# Side-chain replacements in a minibinder against a cyclic nucleotide-binding domain-containing protein

The site on this target, a cyclic nucleotide-binding domain-containing protein from Alphaproteobacteria, is a largely helical surface where leucines, valines and isoleucines lie among charged and polar groups. A binder has to cover the hydrocarbon without leaving those groups cut off from both water and bonding partners.

Target sequence: MNGGRVGADDIALISIFQDLGAEERAAIASVCRKLHFRAGEPIISTGGADHDVYFMLDGEAEVVNHTIIGNALHLDALSAGAYFGELSALDGGPRSAEVQTLSDCVVAAMPPSEFRQVLVDYPSVLVLVLHNLAQMIRAANLTVLQHATI

Starting binder, 94 residues: SIRGFLVVKLQNVHEHYPPDANPAFLAKLDRFADEQLSAYDQFLEIMAEARRGATEGDRRQADEAYDEMEDGFYEYGEILEQIRRDAAAERARQ

Predicted structure:
């Protein structure tokens, strides 16, 4: 499971951190753990107790959601540069979706309190996360409309 | 508030949606609303904290991105209203 240290070059792969300089990326890396998953291992399980935010460094995964809304979102495919698990990290709520590996994966894991602090400390990251959330909400709204049984 | 707005819209769906037609769908609407509103509340707090240390330009960009997120919640409310209207029309046909 534990696979060495996360470095600034690892953080540079993640889209929401691309506007940060080397010192900021190193600071972010210092609060992460590097984890390895074999193909077929879940990274996030429904009802799991962990609330870490994950950053995909290598490999492919998919979000599997047992609600109508989540299962229909193609934006839930995950590859290097993506992040996931942020909603549960911020609100402390239960994991409402699973993340299943499709290949061997390498991720950086960040504790929820550190992720919150990153958003407070780095406005460029906050702006990108808010923009991504807005896009996710609009995609989910369309899915709800399409699945309404009327 | 956005929370108040969505709660009323969701209650109106429950009042008009036939209770035995698709109870699993209504439960999913409730869960979806709860998840989104909880995320909204957290970002509202983060925005307030971040604004205290932000430059004017950073603050404006964050405010614009936040407004896009809020628009998504208002759009969800319009979808809930459409679901209410469709349910009311279906009941009138029966």
């Amino acid at each position: 499971m534990n696979g060495g240290r996360v470095g600034a070059d690892d953080i540079a792969l993640i889209s929401i951190f691309q506007d940060l300089g080397a010192e900021e990326r190193a600071a972010i890396a210092s609060v992460c753990r590097k984890l390895h998953f074999r193909a077929g291992e879940p990274i996030i399980s429904t009802g799991g107790a962990d609330h870490d935010v994950y950053f995909m460094l290598d490999g492919e995964a998919e979000v599997v959601n047992h609600t109508i809304i989540g299962n229909a979102l193609h934006l839930d495919a995950l590859s290097a540069g993506a992040y996931f698990g942020e909603l549960s990290a911020l609100d402390g709520g239960p994991r409402s979706a699973e993340v299943q590996t499709l290949s061997d994966c390498v991720v950086a894991a960040m504790p929820p309190s550190e992720f919150r602090q990153v958003l407070v400390d780095y406005p460029s990251v906050l702006v990108l996360v808010l923009h991504n959330l807005a896009q996710m909400i609009r995609a989910a709204n369309l899915t709800v409309l399409q699945h309404a049984t009327i | 508030s956005i929370r108040g707005f969505l709660v009323v819209k969701l209650q109106n769906v429950h009042e008009h949606y036939p209770p035995d037609a698709n109870p699993a769908f209504l439960a999913k609407l409730d869960r979806f609303a709860d998840e989104q509103l909880s995320a909204y509340d957290q970002f509202l707090e983060i925005m307030a904290e971040a604004r205290r240390g932000a430059t004017e330009g950073d603050r404006r960009q964050a405010d614009e991105a936040y407004d896009e997120m809020e628009d998504g919640f208002y759009e969800y409310g319009e979808i809930l209203e459409q679901i209410r209207r469709d349910a009311a029309a279906e009941r009138a046909r029966q």

All structures and binding effects come from prediction, so they are plausible estimates rather than measurements. Each variant is compared with its parent, the best design so far. Residues belong to the binder unless marked as the target's.

## D58E/Q61R

D58E/Q61R, in helix 3, is predicted to be advantageous and becomes the parent. Glu58 keeps the aspartate's contact with target Pro123, while Arg61 rests against target Val127, which glutamine only grazed. Longer side chains may close a gap here, though neither replacement is tested alone.

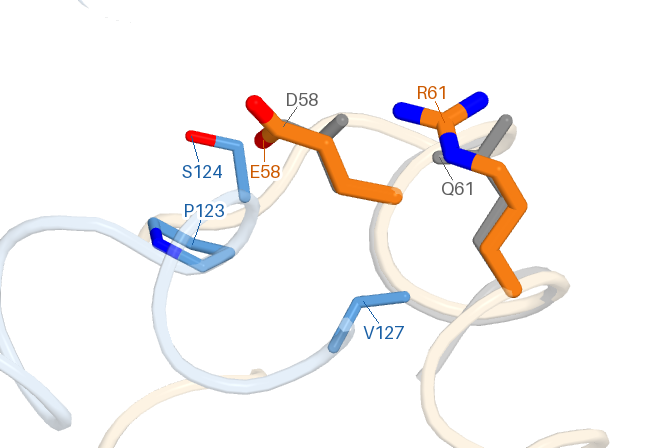
D58E/Q61R near target Pro123, Ser124 and Val127, with old side chains gray, new ones orange and target residues blue. The close-ups each come from a single predicted structure, whose polar contacts are dashed; only those that persist from model to model count as bonds in the text.

## F25S/F43W

F25S/F43W, in helix 2, is predicted to be severely damaging. Ser25 gives up the ring's contacts with target Val144, His147 and Ala148. Trp43 keeps phenylalanine's hydrophobic partners and adds target Leu119. Lost packing at 25, extra bulk at 43, or both could be responsible.

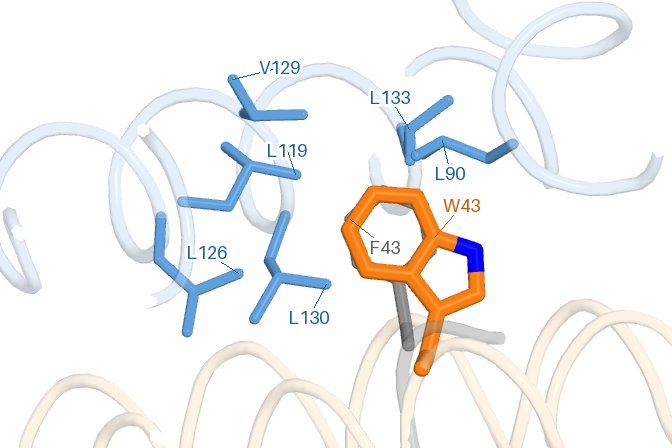
F43W among target Leu90, Leu119, Leu126, Val129, Leu130 and Leu133.

## Y17K/A50I

The prediction for Y17K/A50I is neutral, so the parent stays. Loop residue 17 loses its contact with target Ile150, while Ile50 in helix 2 keeps target Val120 and also reaches target Leu126. The loss and gain may cancel, or both may matter little.

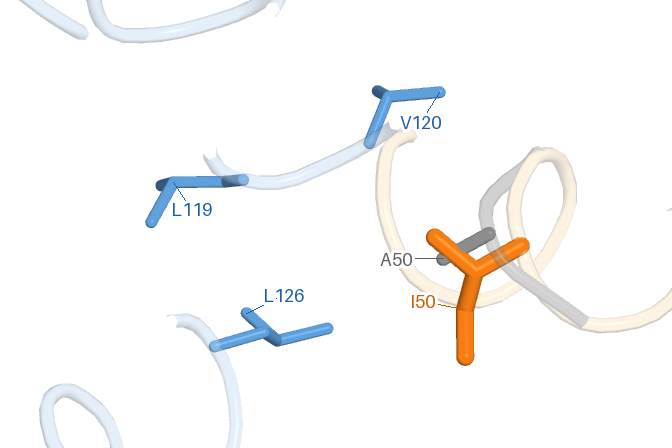
A50I beside target Leu119, Val120 and Leu126.

## E58I/R61F

E58I/R61F is predicted to be damaging. Ile58 extends from target Pro123 to target Ser124 and Val127. Phe61 keeps target Val127 and adds packing and a backbone hydrogen bond to target His131. These gains do not explain the result; removing two charges may carry its own cost.

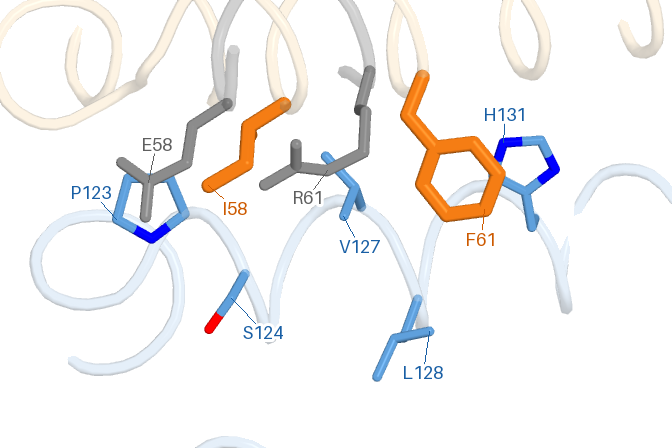
E58I/R61F with target Pro123, Ser124, Val127 and His131.

## L29V/E35R

In helix 2, L29V/E35R is computed to be damaging. The shorter Val29 no longer reaches target Val144. Arg35, replacing a scarcely engaged glutamate, forms a salt bridge with target Asp91 and a hydrogen bond to the backbone of target Pro94. These polar links may not repay the lost hydrophobic contact.

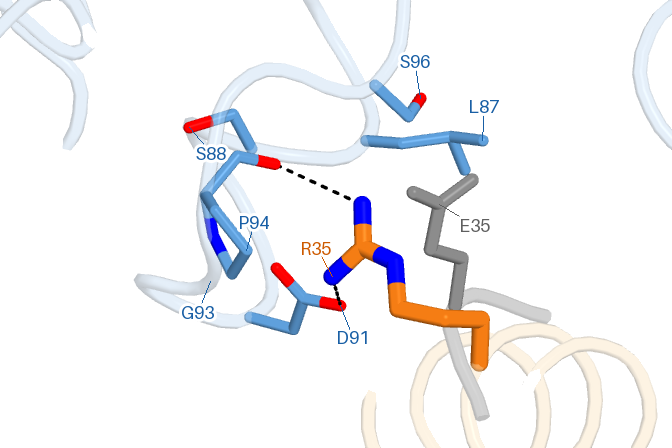
E35R near target Asp91, Pro94 and Ser96.

## F25Y

F25Y is predicted to be tolerated, without benefit, and is not kept. The ring stays on target Ala148 but trades target Val144 and His147 for target Ile69. Either aromatic side chain seems able to find nonpolar partners here.

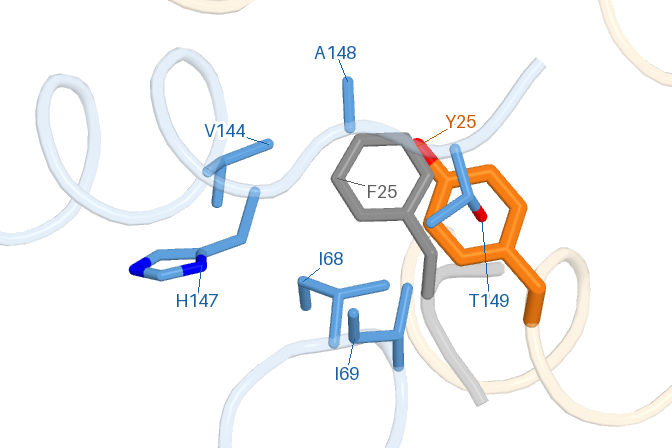
F25Y with target Ile69, Val144, His147 and Ala148.

## K28E/M69I

K28E/M69I is predicted to be advantageous, and both replacements carry forward. Lys28 has no stable partner in the parent, whereas Glu28 lies against target Thr67 and Ile68 and hydrogen-bonds to the backbone of target Ile68 and Ile69. A carboxylate can accept bonds from backbone NH groups, which lysine cannot. In helix 3, binder Ile69 keeps target Leu130 and Leu133 and exchanges target Ile137 for Ala134. Either replacement could supply the gain.

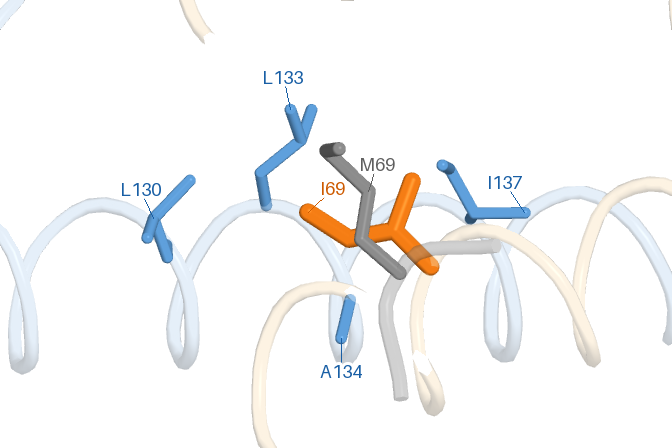
M69I against target Leu130, Leu133, Ala134 and Ile137.

## A62V/I69F

Predicted binding is essentially unchanged by A62V/I69F, and the parent stands. Val62 in helix 3 meets target Pro123, Leu126 and Val127, where alanine makes little contact. Phe69 reaches target Ile137 in place of Ala134. Ala54 and Arg61 lose their hold on target Pro123 and Val127, so packing appears mostly redistributed.

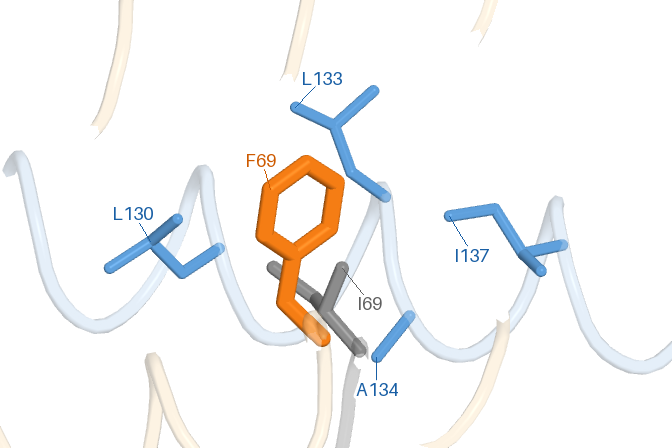
I69F against target Leu130, Leu133, Ala134 and Ile137.

## A62K

On its own, A62K is predicted to be severely damaging. Lys62 presses against target Pro123 and Leu126, and Ala54 loses that proline. Since valine is accepted here, the likely cost is a long, charged side chain shedding water among nonpolar neighbors.

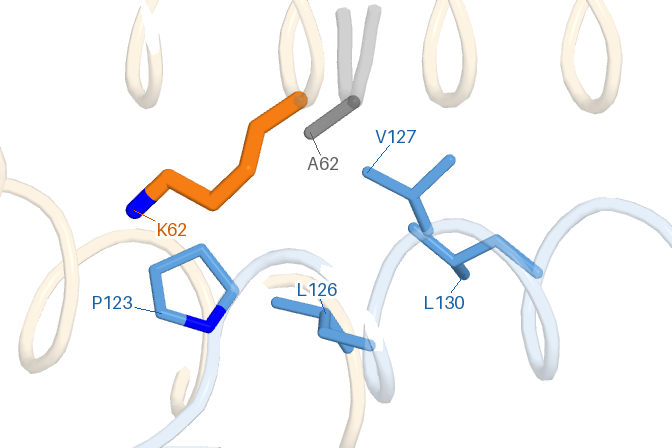
A62K near target Pro123, Leu126, Val127 and Leu130.

## F43V/A62L

F43V/A62L is modelled as tolerated, with no gain to carry forward. Val43 retains only target Leu130 from phenylalanine's broad pocket, while Leu62 engages target Leu126 and Val127. Leucine may compensate, or the ring at 43 may be dispensable. Its acceptance at 62 also suggests that lysine's problem is charge more than size.

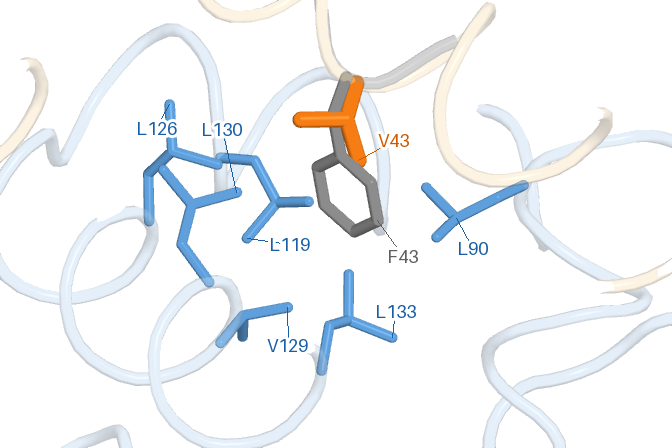
F43V among target Leu90, Leu126, Val129, Leu130 and Leu133.

## E58L/E75Q

E58L/E75Q is predicted to be neutral and is set aside. Residue 58 shifts from target Pro123 to Ser124, and Gln75 in helix 3 loses the glutamate's hydrogen bond to target Asn141. Neither negative charge appears essential.

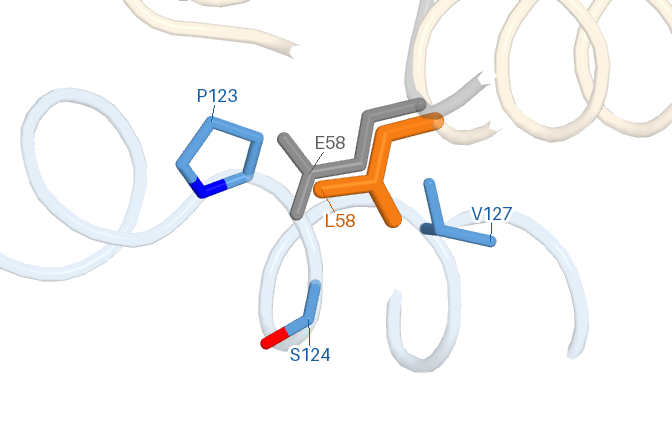
E58L beside target Pro123, Ser124 and Val127.

## E68M

E68M, in helix 3, is predicted to be tolerated and leaves the parent in place. A salt bridge with target Arg138 gives way to methionine packing against target His131 and Ala134, apparently an even exchange.

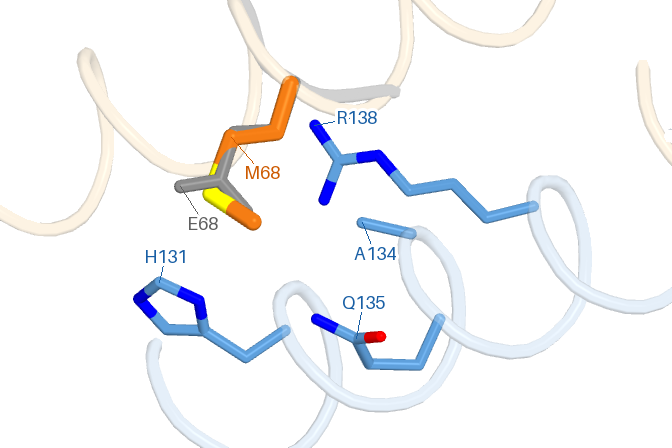
E68M near target His131, Ala134 and Arg138.

## I46E/F73Y

The predicted effect of I46E/F73Y is severely damaging. The variant cannot be placed reliably on the target, so its contacts are unknown. In the parent, Ile46 in helix 2 sits among target Arg116, Leu119, Val120 and Leu126, and Phe73 in helix 3 covers target Ile137. Burying a carboxylate or a hydroxyl in these mostly oily surroundings could be costly.

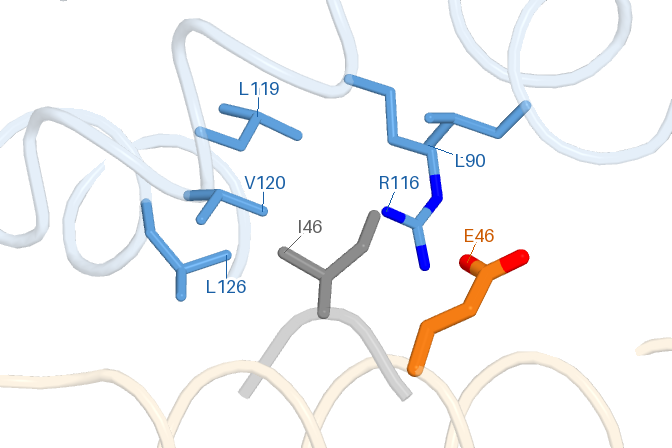
I46E, laid onto the parent's pose, near target Arg116, Leu119, Val120 and Leu126.

## F25N/I46F

F25N/I46F is also predicted to be severely damaging. Asn25 touches target Ile69 but abandons target Ile68, His147 and Ala148, and nearby Glu28 loses its bonds to the target backbone. Phe46 keeps target Arg116 but leaves target Leu119, Val120 and Leu126 for Leu90. Both regions are disturbed, so the blame cannot be assigned.

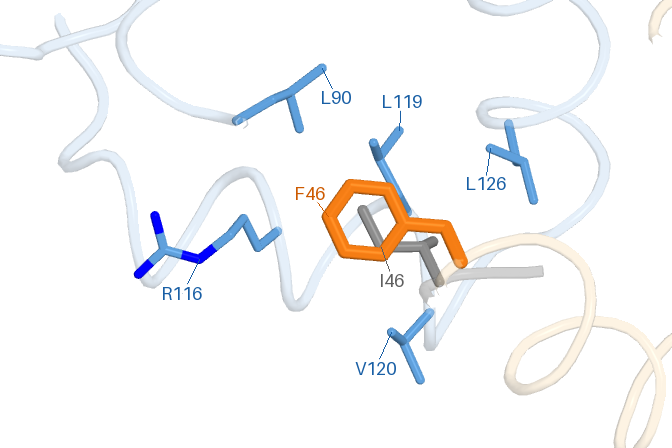
I46F with target Leu90, Arg116, Leu119, Val120 and Leu126.

## Q36E

Q36E makes no appreciable difference to predicted binding and is not retained. Both side chains only skim target Leu87, Leu133, Met136 and Ile137 from helix 2, so the new charge probably escapes deep burial.

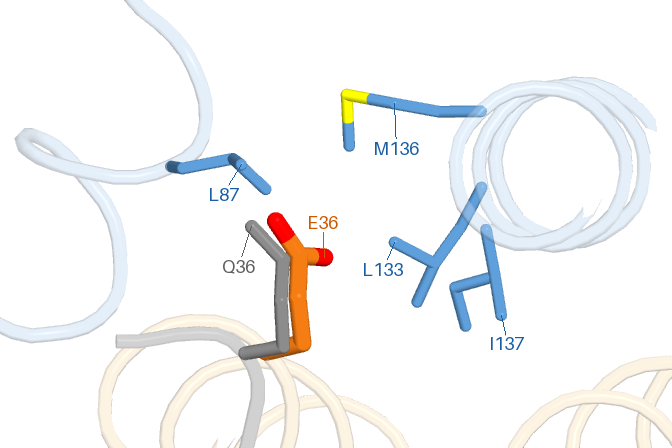
Q36E near target Leu87, Leu133, Met136 and Ile137.

## R31F/I79V

R31F/I79V is predicted to be tolerated, and the parent remains. Phe31 in helix 2 settles against target Ser96, which arginine only brushes. Val79 in helix 3 keeps target Asn141, Val144 and Leu145, suggesting that isoleucine's extra carbon adds little.

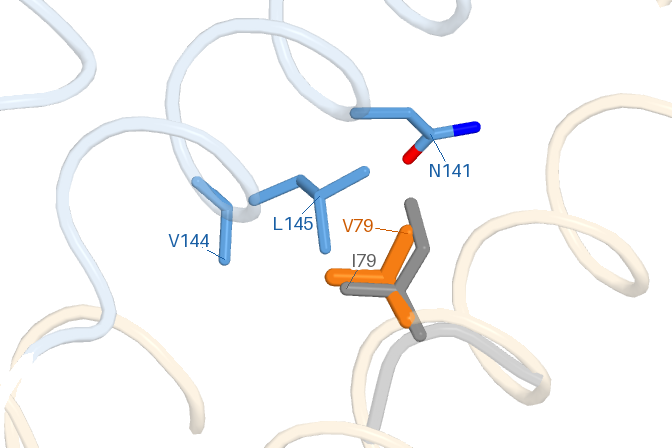
I79V against target Asn141, Val144 and Leu145.

## F43L

F43L alone is predicted to be advantageous and gives the new parent. Leu43 keeps target Leu90, Val129 and Leu130 while releasing target Leu126 and Leu133. Elsewhere, Glu28 gains a hydrogen bond to target Thr67, and Gln36 meets target Ile137. A smaller side chain may let helix 2 seat better, with leucine retaining reach that valine lacks.

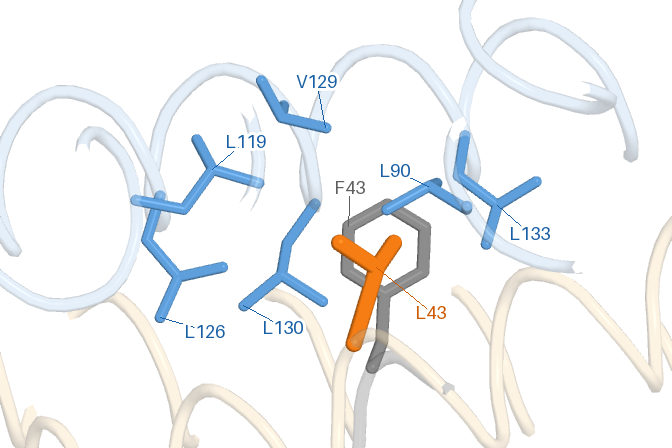
F43L among target Leu90, Leu126, Val129, Leu130 and Leu133.

## M47I/E68I

M47I/E68I is predicted to be damaging and is dropped. Residue 47 in helix 2 moves from target Leu126 to Leu130. Binder Ile68 touches target Ala134 but forfeits the glutamate's hydrogen bond to target His131. Because methionine is tolerated at 68, lost polarity is an incomplete explanation. The branched side chains may shift the helices, as Phe32 and Gln36 lose target Ile137 and Tyr40 loses target Leu133.

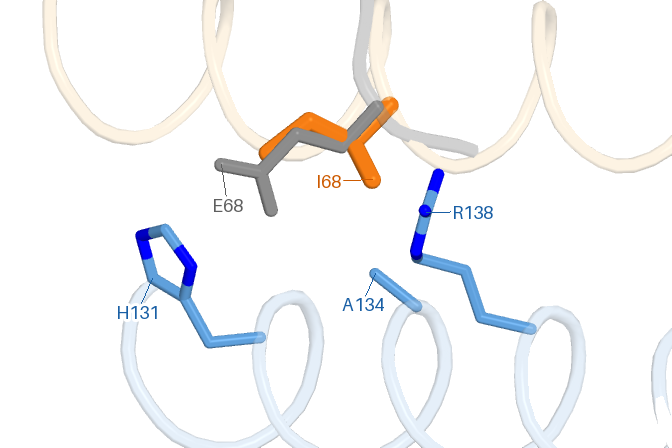
E68I near target His131, Ala134 and Arg138.

## K28E/F43L/D58E/Q61R/M69I

The best design carries these five replacements. It is predicted to bind far better than the start, and its interface is modelled with confidence.

Final sequence: SIRGFLVVKLQNVHEHYPPDANPAFLAELDRFADEQLSAYDQLLEIMAEARRGATEGERRRADEAYDEIEDGFYEYGEILEQIRRDAAAERARQ

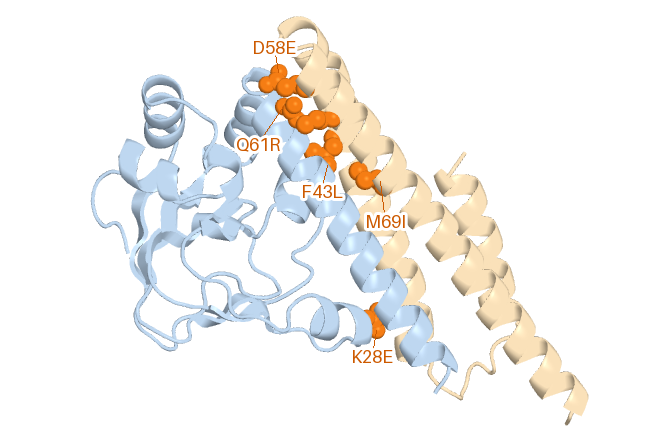
The final complex, with the target pale blue, the binder pale orange and side chains that differ from the start as orange spheres.

The predictions favor a hydrophobic core spanning helices 2 and 3. A medium aliphatic side chain, Leu43, meets target Leu90, Val129 and Leu130, and Ile46 covers target Leu119, Val120 and Leu126. Binder Ile69, Phe32 and Phe73 continue the packing from target Leu130 to Ile137. Beside this core, the favored pattern is an aromatic ring at 25, leucine at 29 for target Val144, and glutamate at 28 facing the backbone of target Ile68 and Ile69. At the other end, Glu58 and Arg61 lie over target Pro123 and Val127. Many of these preferences rest on paired replacements.

The predictions disfavor lysine at 62, variants with small polar residues at 25, and variants with a charge or a ring at 46. Added bulk or contact is no dependable gain: the modelled site responds best to nonpolar side chains that fit, with charges placed where they can find partners or water.